The surface at issue was a patch of helices and loops on an SLBB domain-containing protein, where leucines and tyrosines lay beside glycine backbone and a few charged side chains. The binder was a 118-residue nanobody.

Target sequence: LGELRTMQVFVMGDAYKPGAYTVSALTTISQAIYYSGGFSESGALRDIQLKRGGQVIRKLDMYDLLLKGDASTDARLLPDDVVLIGSVRDTVSLDGEINRPAIYEVKPGETYKQVVQMAGG

Starting nanobody: EVQLVESGGGLVQPGGSLRLSCAASDYALPRMLVGWYRQAPGKGREFVAAISSSGDEEYADSVKGRFTISRDNSKNTVYLQMNSLRAEDTAVYYCAAYDLRFSIKRYWGQGTQVTVSS

The target's helices contributed Y34, Y63 and L65 through K68 to the patch, and its loops contributed Y16, G37, G38, F39, E41, S42, L45, R46 and V88. Numbering runs sequentially along each chain, with no antibody scheme. All structures and binding changes were computed predictions, and none was measured. Each round applied swaps to the incumbent, the best nanobody up to that point.

## Round 1: L100F, S103D

Both swaps lay in CDR3. The starting nanobody could not be placed reliably on the target, so its L100 and S103 had no assignable partners. Following L100F and S103D, the binder was predicted to bind more weakly. Its placement stayed uncertain, leaving no contacts to explain the loss.

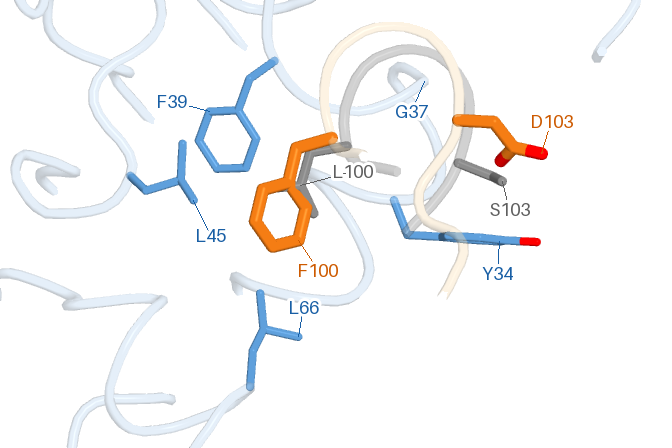
L100F and S103D with target Y34, F39, L45 and L66, showing old side chains in gray, new ones in orange and target residues in blue. The close-ups each come from a single predicted structure, whose polar contacts are dashed; the text goes by what most predictions agree on, which may be fewer bonds.

## Round 2: S54T, E58A

In CDR2, S54T added a methyl group and E58A removed a negative charge, at positions with no known contacts. When binding was computed, the variant bound less strongly than the incumbent. It found no dependable orientation, and neither swap could be singled out.

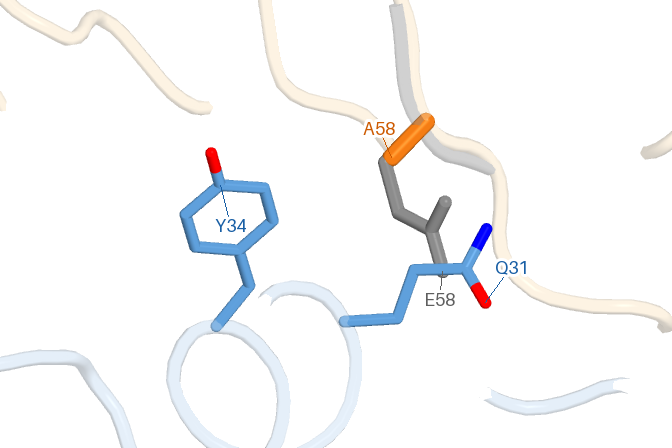
E58A with target Q31 and Y34, the old binder overlaid on the new pose.

## Round 3: D56S, Y98F

D56S took an acid from CDR2 and Y98F a hydroxyl from CDR3, again without established partners. Predicted affinity decreased relative to the incumbent. Both swaps reduced hydrogen-bonding capacity, but the complex was too uncertain to show whether that mattered.

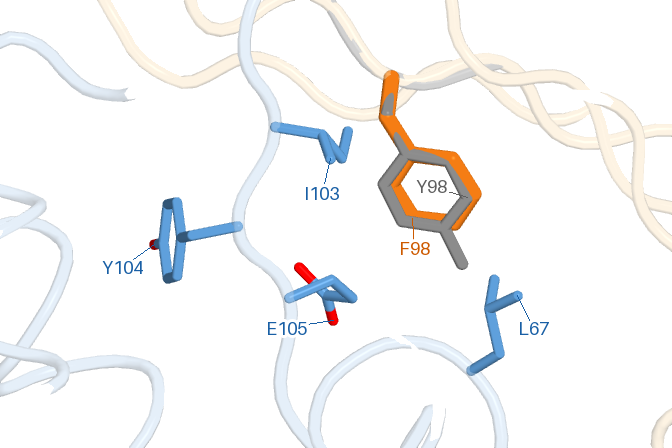
Y98F with target L67, I103, Y104 and E105, the old binder overlaid on the new pose.

## Round 4: R31K, L33F

In CDR1, whose contacts were also unknown, R31K kept a positive charge and L33F introduced a ring. Following these swaps, the binder was expected to hold the target more weakly. No trustworthy interface emerged to suggest why.

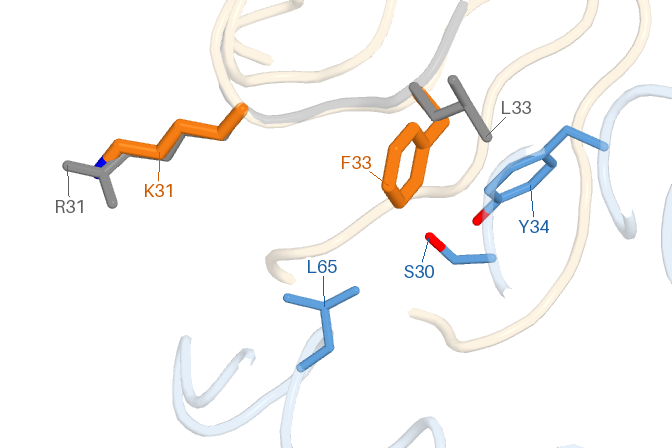
L33F and R31K with target S30, Y34 and L65, the old binder overlaid on the new pose.

## Round 5: L33F, S103L

L33F returned alongside S103L in CDR3, adding hydrophobic bulk at two positions without defined partners. In the modelled comparison, the variant bound less strongly than the incumbent. The extra nonpolar surface did not settle it onto any site.

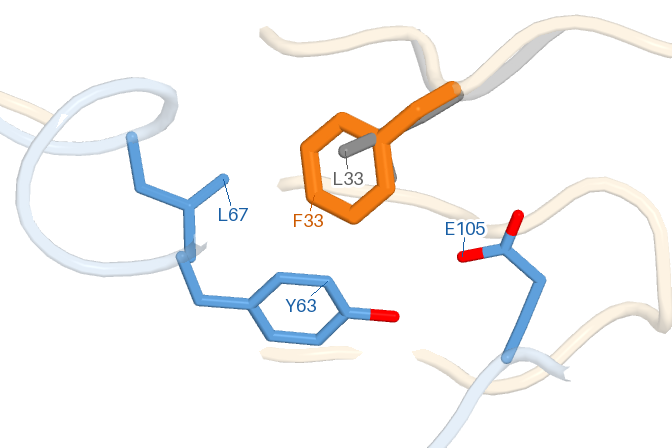
L33F with target Y63, L67 and E105, the old binder overlaid on the new pose.

## Round 6: A50S, F102L

A50S added a hydroxyl in CDR2, and F102L replaced a CDR3 ring with a branched chain. What the old residues touched was unknown. Computed affinity fell below the incumbent's, and the docking remained unresolved.

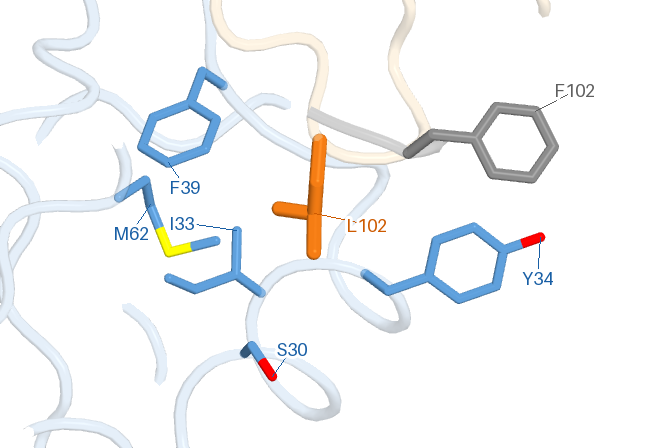
F102L with target I33, Y34, F39 and M62, the old binder overlaid on the new pose.

## Round 7: R31Y, D56W

Two charged binder residues without assigned contacts, R31 in CDR1 and D56 in CDR2, became aromatic. Following R31Y and D56W, predicted binding was weaker. Large rings often anchor interfaces, but these produced no convincing placement.

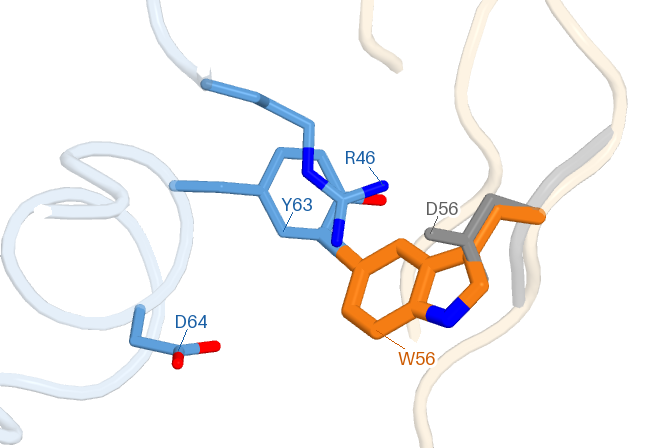
D56W with target R46, Y63 and D64, the old binder overlaid on the new pose.

## Round 8: L100Q, R101V

L100Q made one CDR3 position polar while R101V made its neighbour hydrophobic; neither had known partners. Assessed for binding, the variant was predicted to fall short of the incumbent. Its geometry was too doubtful to interpret.

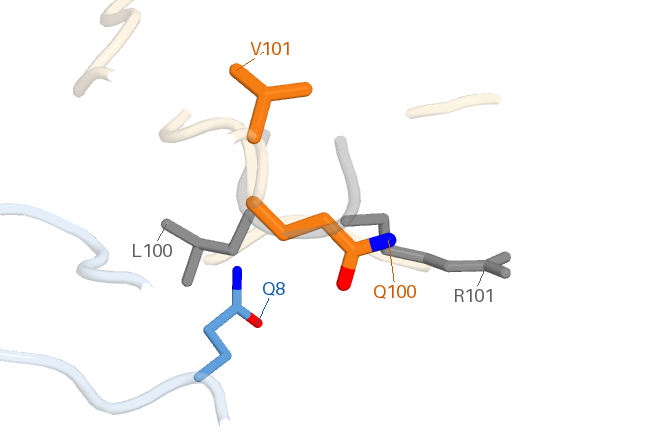
L100Q and R101V with target Q8, the old binder overlaid on the new pose.

## Round 9: A50S, S54E

A50S was paired with S54E, adding a hydroxyl and an acid to CDR2, whose contacts were still undefined. Modelled affinity decreased, again without a reliable complex to explain it. The starting sequence remained the incumbent.

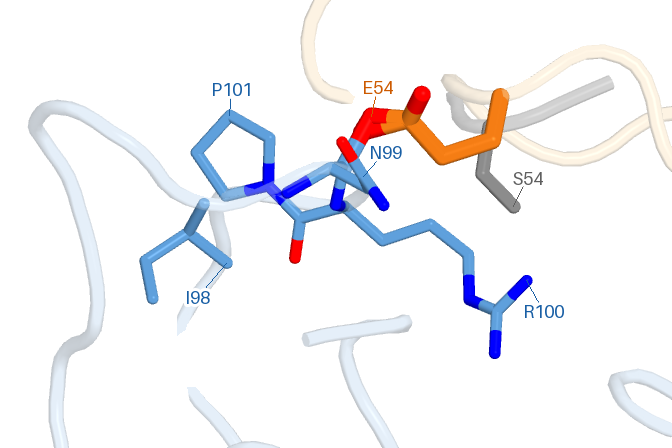
S54E with target I98, N99, R100 and P101, the old binder overlaid on the new pose.

## Round 10: S54H, F102G

S54H put an imidazole in CDR2, and F102G removed a CDR3 side chain entirely. Neither old residue had identifiable contacts. Following these swaps, the binder was predicted to bind far more strongly, and it became the incumbent.

The nanobody now had a defined seat. Its H54 hydrogen-bonded to the backbone of target E41 and rested against target V88, while its G102 made a backbone-to-backbone hydrogen bond with target G37. Glycine may have let CDR3 bend or approach closely enough for the main chains to pair, which phenylalanine and the leucine of round 6 might have obstructed. Histidine offered a hydrogen-bonding ring that the threonine and glutamate tried earlier lacked. The swaps arrived together, so their shares of the gain were unknown.

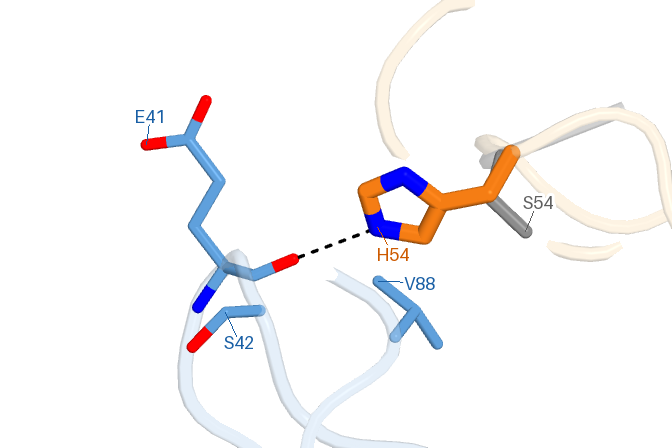
S54H with target E41, S42 and V88.

## Round 11: L100F, S103T

The swaps were L100F and S103T. Binder L100 had paired its backbone with that of target F39 and nestled against target L45 and L66, while binder S103 only grazed target G37. When binding was computed, the variant bound far less strongly than the incumbent.

The defined placement was lost. Phenylalanine may have been too bulky beside the target leucines, or the branched threonine may have disturbed the loop next to binder G102.

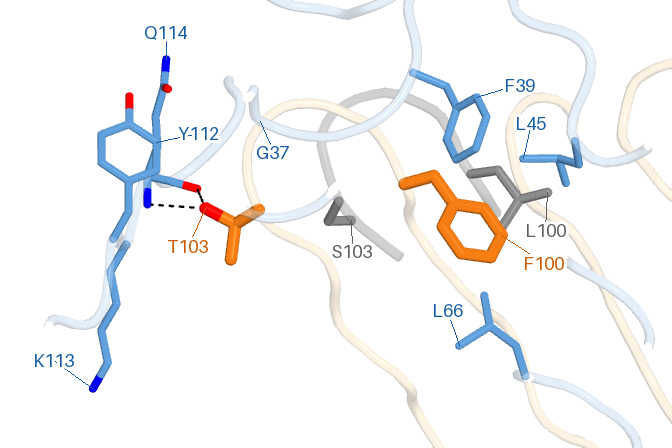
L100F and S103T with target residues including G37, F39, L45 and L66.

## Round 12: E58Q, R101K

E58Q neutralised a residue that formed salt bridges with target R46 and K68 and lay against target Y63 and K68. R101K altered one that leaned on target Y16, S40 and E41. Predicted affinity dropped sharply relative to the incumbent.

The variant could no longer be positioned with confidence. Glutamine keeps glutamate's shape but cannot form salt bridges, making the lost charge a plausible cause, although the lysine could have contributed.

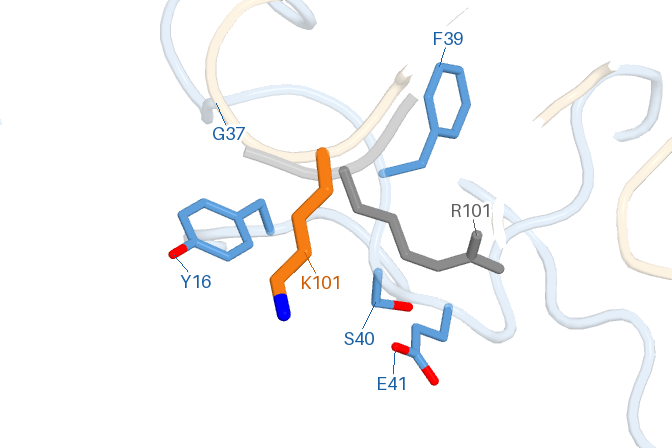
R101K with target Y16, F39, S40 and E41.

## Round 13: S52D, H54G

S52D and H54G both fell in CDR2. Binder S52 had hydrogen-bonded through its backbone to target Y63, and binder H54 had engaged target E41 and V88. Following the swaps, modelled binding was weaker.

Binder D52 kept the backbone bond and added another hydrogen bond and packing with target Y63, but binder G54 made no lasting contact. In CDR3, L100 gained packing against target F39 and R101 lost it against target S40. Losing the histidine's contacts probably outweighed the additions.

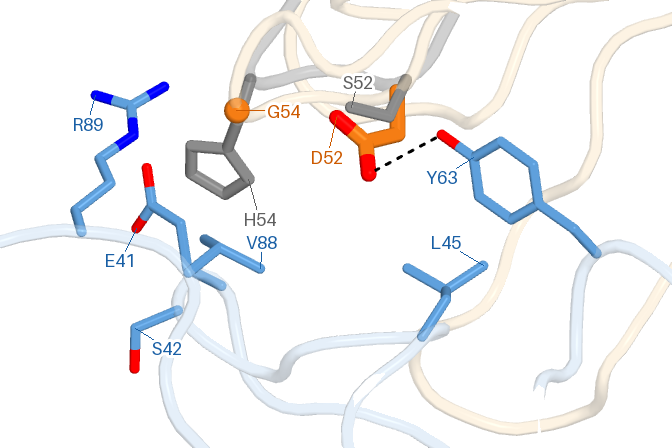
H54G and S52D with target E41, S42, L45, Y63 and V88.

## Round 14: A28S, H54D

A28S changed a CDR1 residue with no consistent target contact, and H54D replaced the ring that met target E41 and V88. The variant was predicted to bind less strongly than the incumbent.

Binder S28 remained unengaged. Binder D54 still touched target V88 but lost the bond to the target's E41 backbone. That loss, shared with round 13, suggested that the bond mattered, and an acid near the target glutamate may also have been repelled.

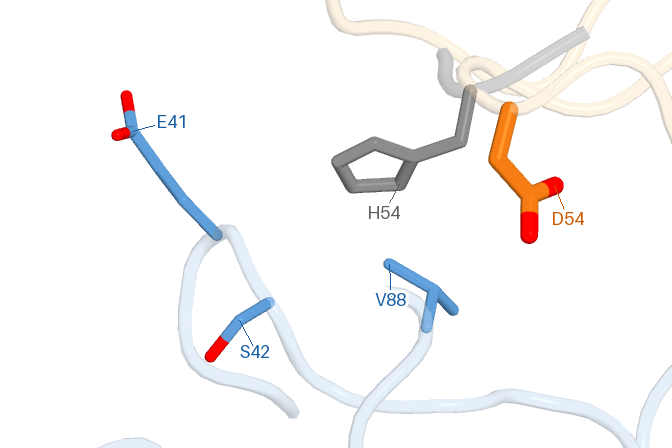
H54D with target E41, S42 and V88.

## Round 15: D99R, L100V

D99R reversed the charge of a CDR3 residue without a stable target partner. L100V shortened the residue that touched target L45 and L66 and paired with the backbone of target F39. Predicted affinity increased relative to the incumbent, and both swaps were carried forward.

Binder V100 kept the backbone bond and the contact with target L45 but no longer reached target L66. Binder R99 found no steady partner, so the contacts did not explain the gain. Valine's preference for extended backbone may have supported the pairing, or the charge reversal may have acted indirectly.

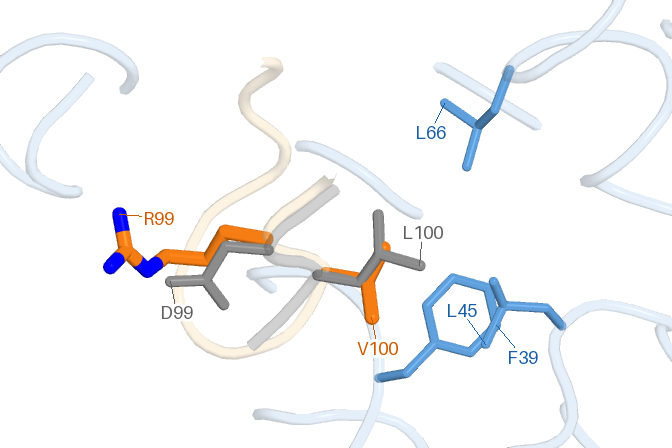
L100V and D99R with target F39, L45 and L66.

## Round 16: Y98I, R101W

Y98I and R101W both lay in CDR3. Binder Y98 had hydrogen-bonded to the backbone of target L66 and pressed against target L66 and L67. In this incumbent, R101 lay against target Y16 and formed a salt bridge with target E41. Following the swaps, the binder was predicted to bind more strongly and became the incumbent.

Binder I98 retained only the packing with target L66, and binder W101 only that with target Y16. Target L66 also gained a contact from binder L33 and a hydrogen bond to its backbone from binder R106, while binder S103 lost a backbone bond to target G37. A broad indole against tyrosine, or a better fit around the leucine, may have repaid the lost polar contacts.

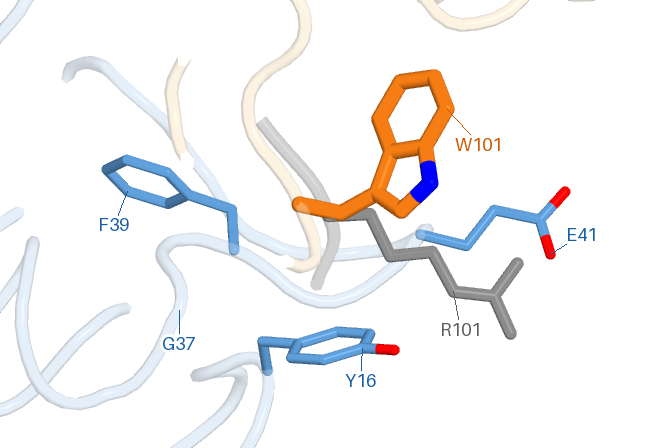
R101W with target Y16, G37, F39 and E41.

## Round 17: D56G, E58F

D56G and E58F removed two CDR2 acids. Both had formed salt bridges with target R46 and contacted target Y63, and binder E58 had also bridged to target K68. In the computed comparison, the variant bound far less strongly than the incumbent.

No reliable complex remained. Neither replacement could complement the target's positive charges, which was the likeliest explanation, although glycine might also have loosened the loop.

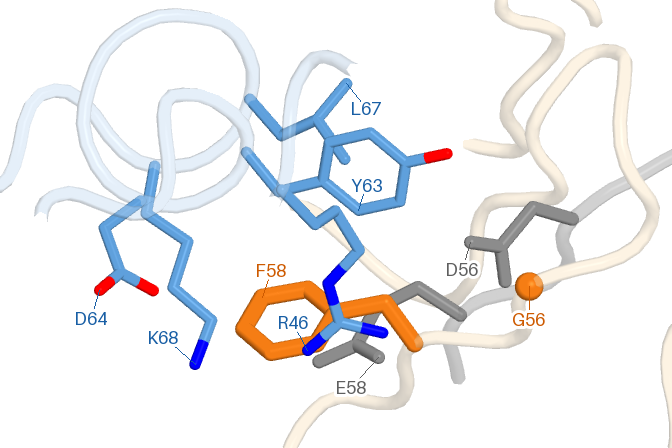
E58F and D56G with target R46, Y63, L67 and K68.

## Round 18: L33F, I104Q

L33F enlarged a CDR1 residue tucked among target L45, Y63, L66 and L67. I104Q put an amide where CDR3 had rested on target Y34 and G38. Modelled affinity fell far below the incumbent's.

The placement became uncertain. A ring may have overcrowded the hydrophobic cluster, or glutamine may have suited the target tyrosine poorly. L33F had also appeared in the losses of rounds 4 and 5, but never alone.

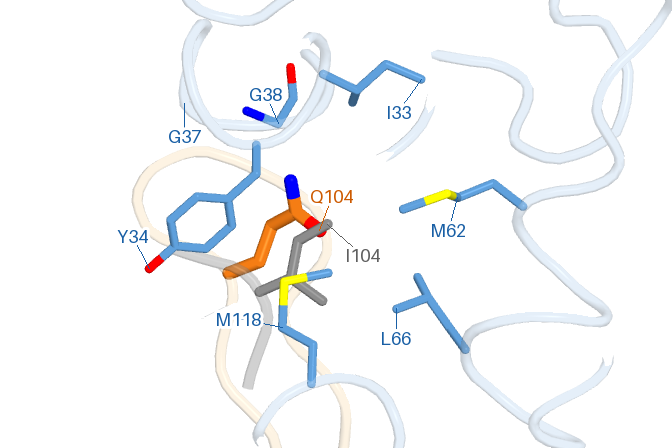
I104Q with target I33, Y34, G37 and G38.

## Round 19: D56T, E58P

D56T and E58P replaced the acids that between them engaged target R46, Y63 and K68. Following these swaps, the binder was predicted to bind far more weakly.

Its position on the target was again unresolved. As in rounds 12 and 17, lost negative charge was a likely cause, and proline may additionally have distorted the backbone.

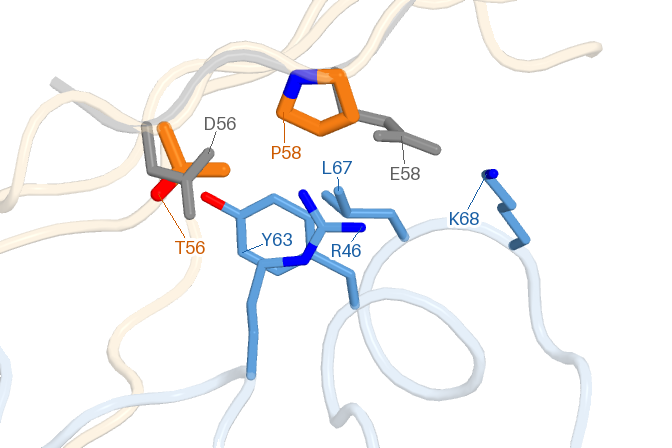
E58P and D56T with target R46, Y63, L67 and K68, the variant overlaid on the earlier design's pose.

## The resulting design

The best design was that of round 16, carrying S54H, Y98I, D99R, L100V, R101W and F102G. It was predicted to bind far more strongly than the start, with moderate confidence in its interface.

Final nanobody: EVQLVESGGGLVQPGGSLRLSCAASDYALPRMLVGWYRQAPGKGREFVAAISSHGDEEYADSVKGRFTISRDNSKNTVYLQMNSLRAEDTAVYYCAAIRVWGSIKRYWGQGTQVTVSS

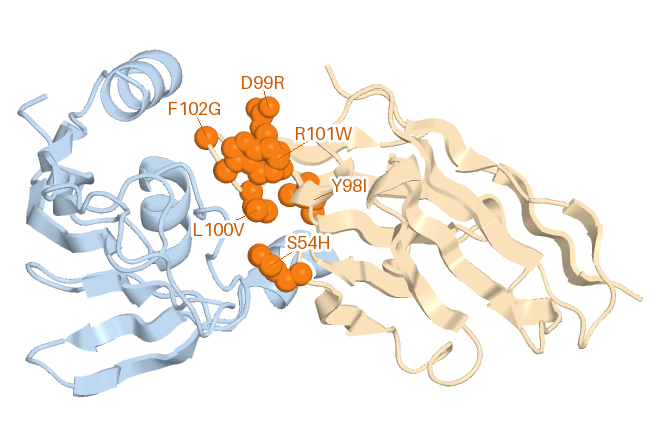
The whole final complex, with the target pale blue, the binder pale orange and side chains that differ from the start as orange spheres.

## What the predictions favored

The predictions favored a CDR3 that paired its backbone with target F39 and G37, using a compact valine at binder position 100 and glycine at 102. Hydrophobic binder residues flanked that pairing: I98 against target L66, W101 against target Y16, and I104 against target Y34 and G38.

In CDR2, they favored histidine at 54, reaching target V88 and the backbone of target E41, and acids at 56 and 58 facing the positive patch of target R46 and K68. The target's helical stretch from Y63 to K68 was covered by binder L33 and A50 and framework Y37 and F47, with binder Y37 and R106 hydrogen-bonding to its backbone.

Every round changed two residues, so single-position lessons remained inferences. Within that limit, the predictions argued against removing the binder's CDR2 acids, especially E58, and against phenylalanine at 33 or 100, a bulky residue at 102, a polar one at 104, or glycine or an acid at 54.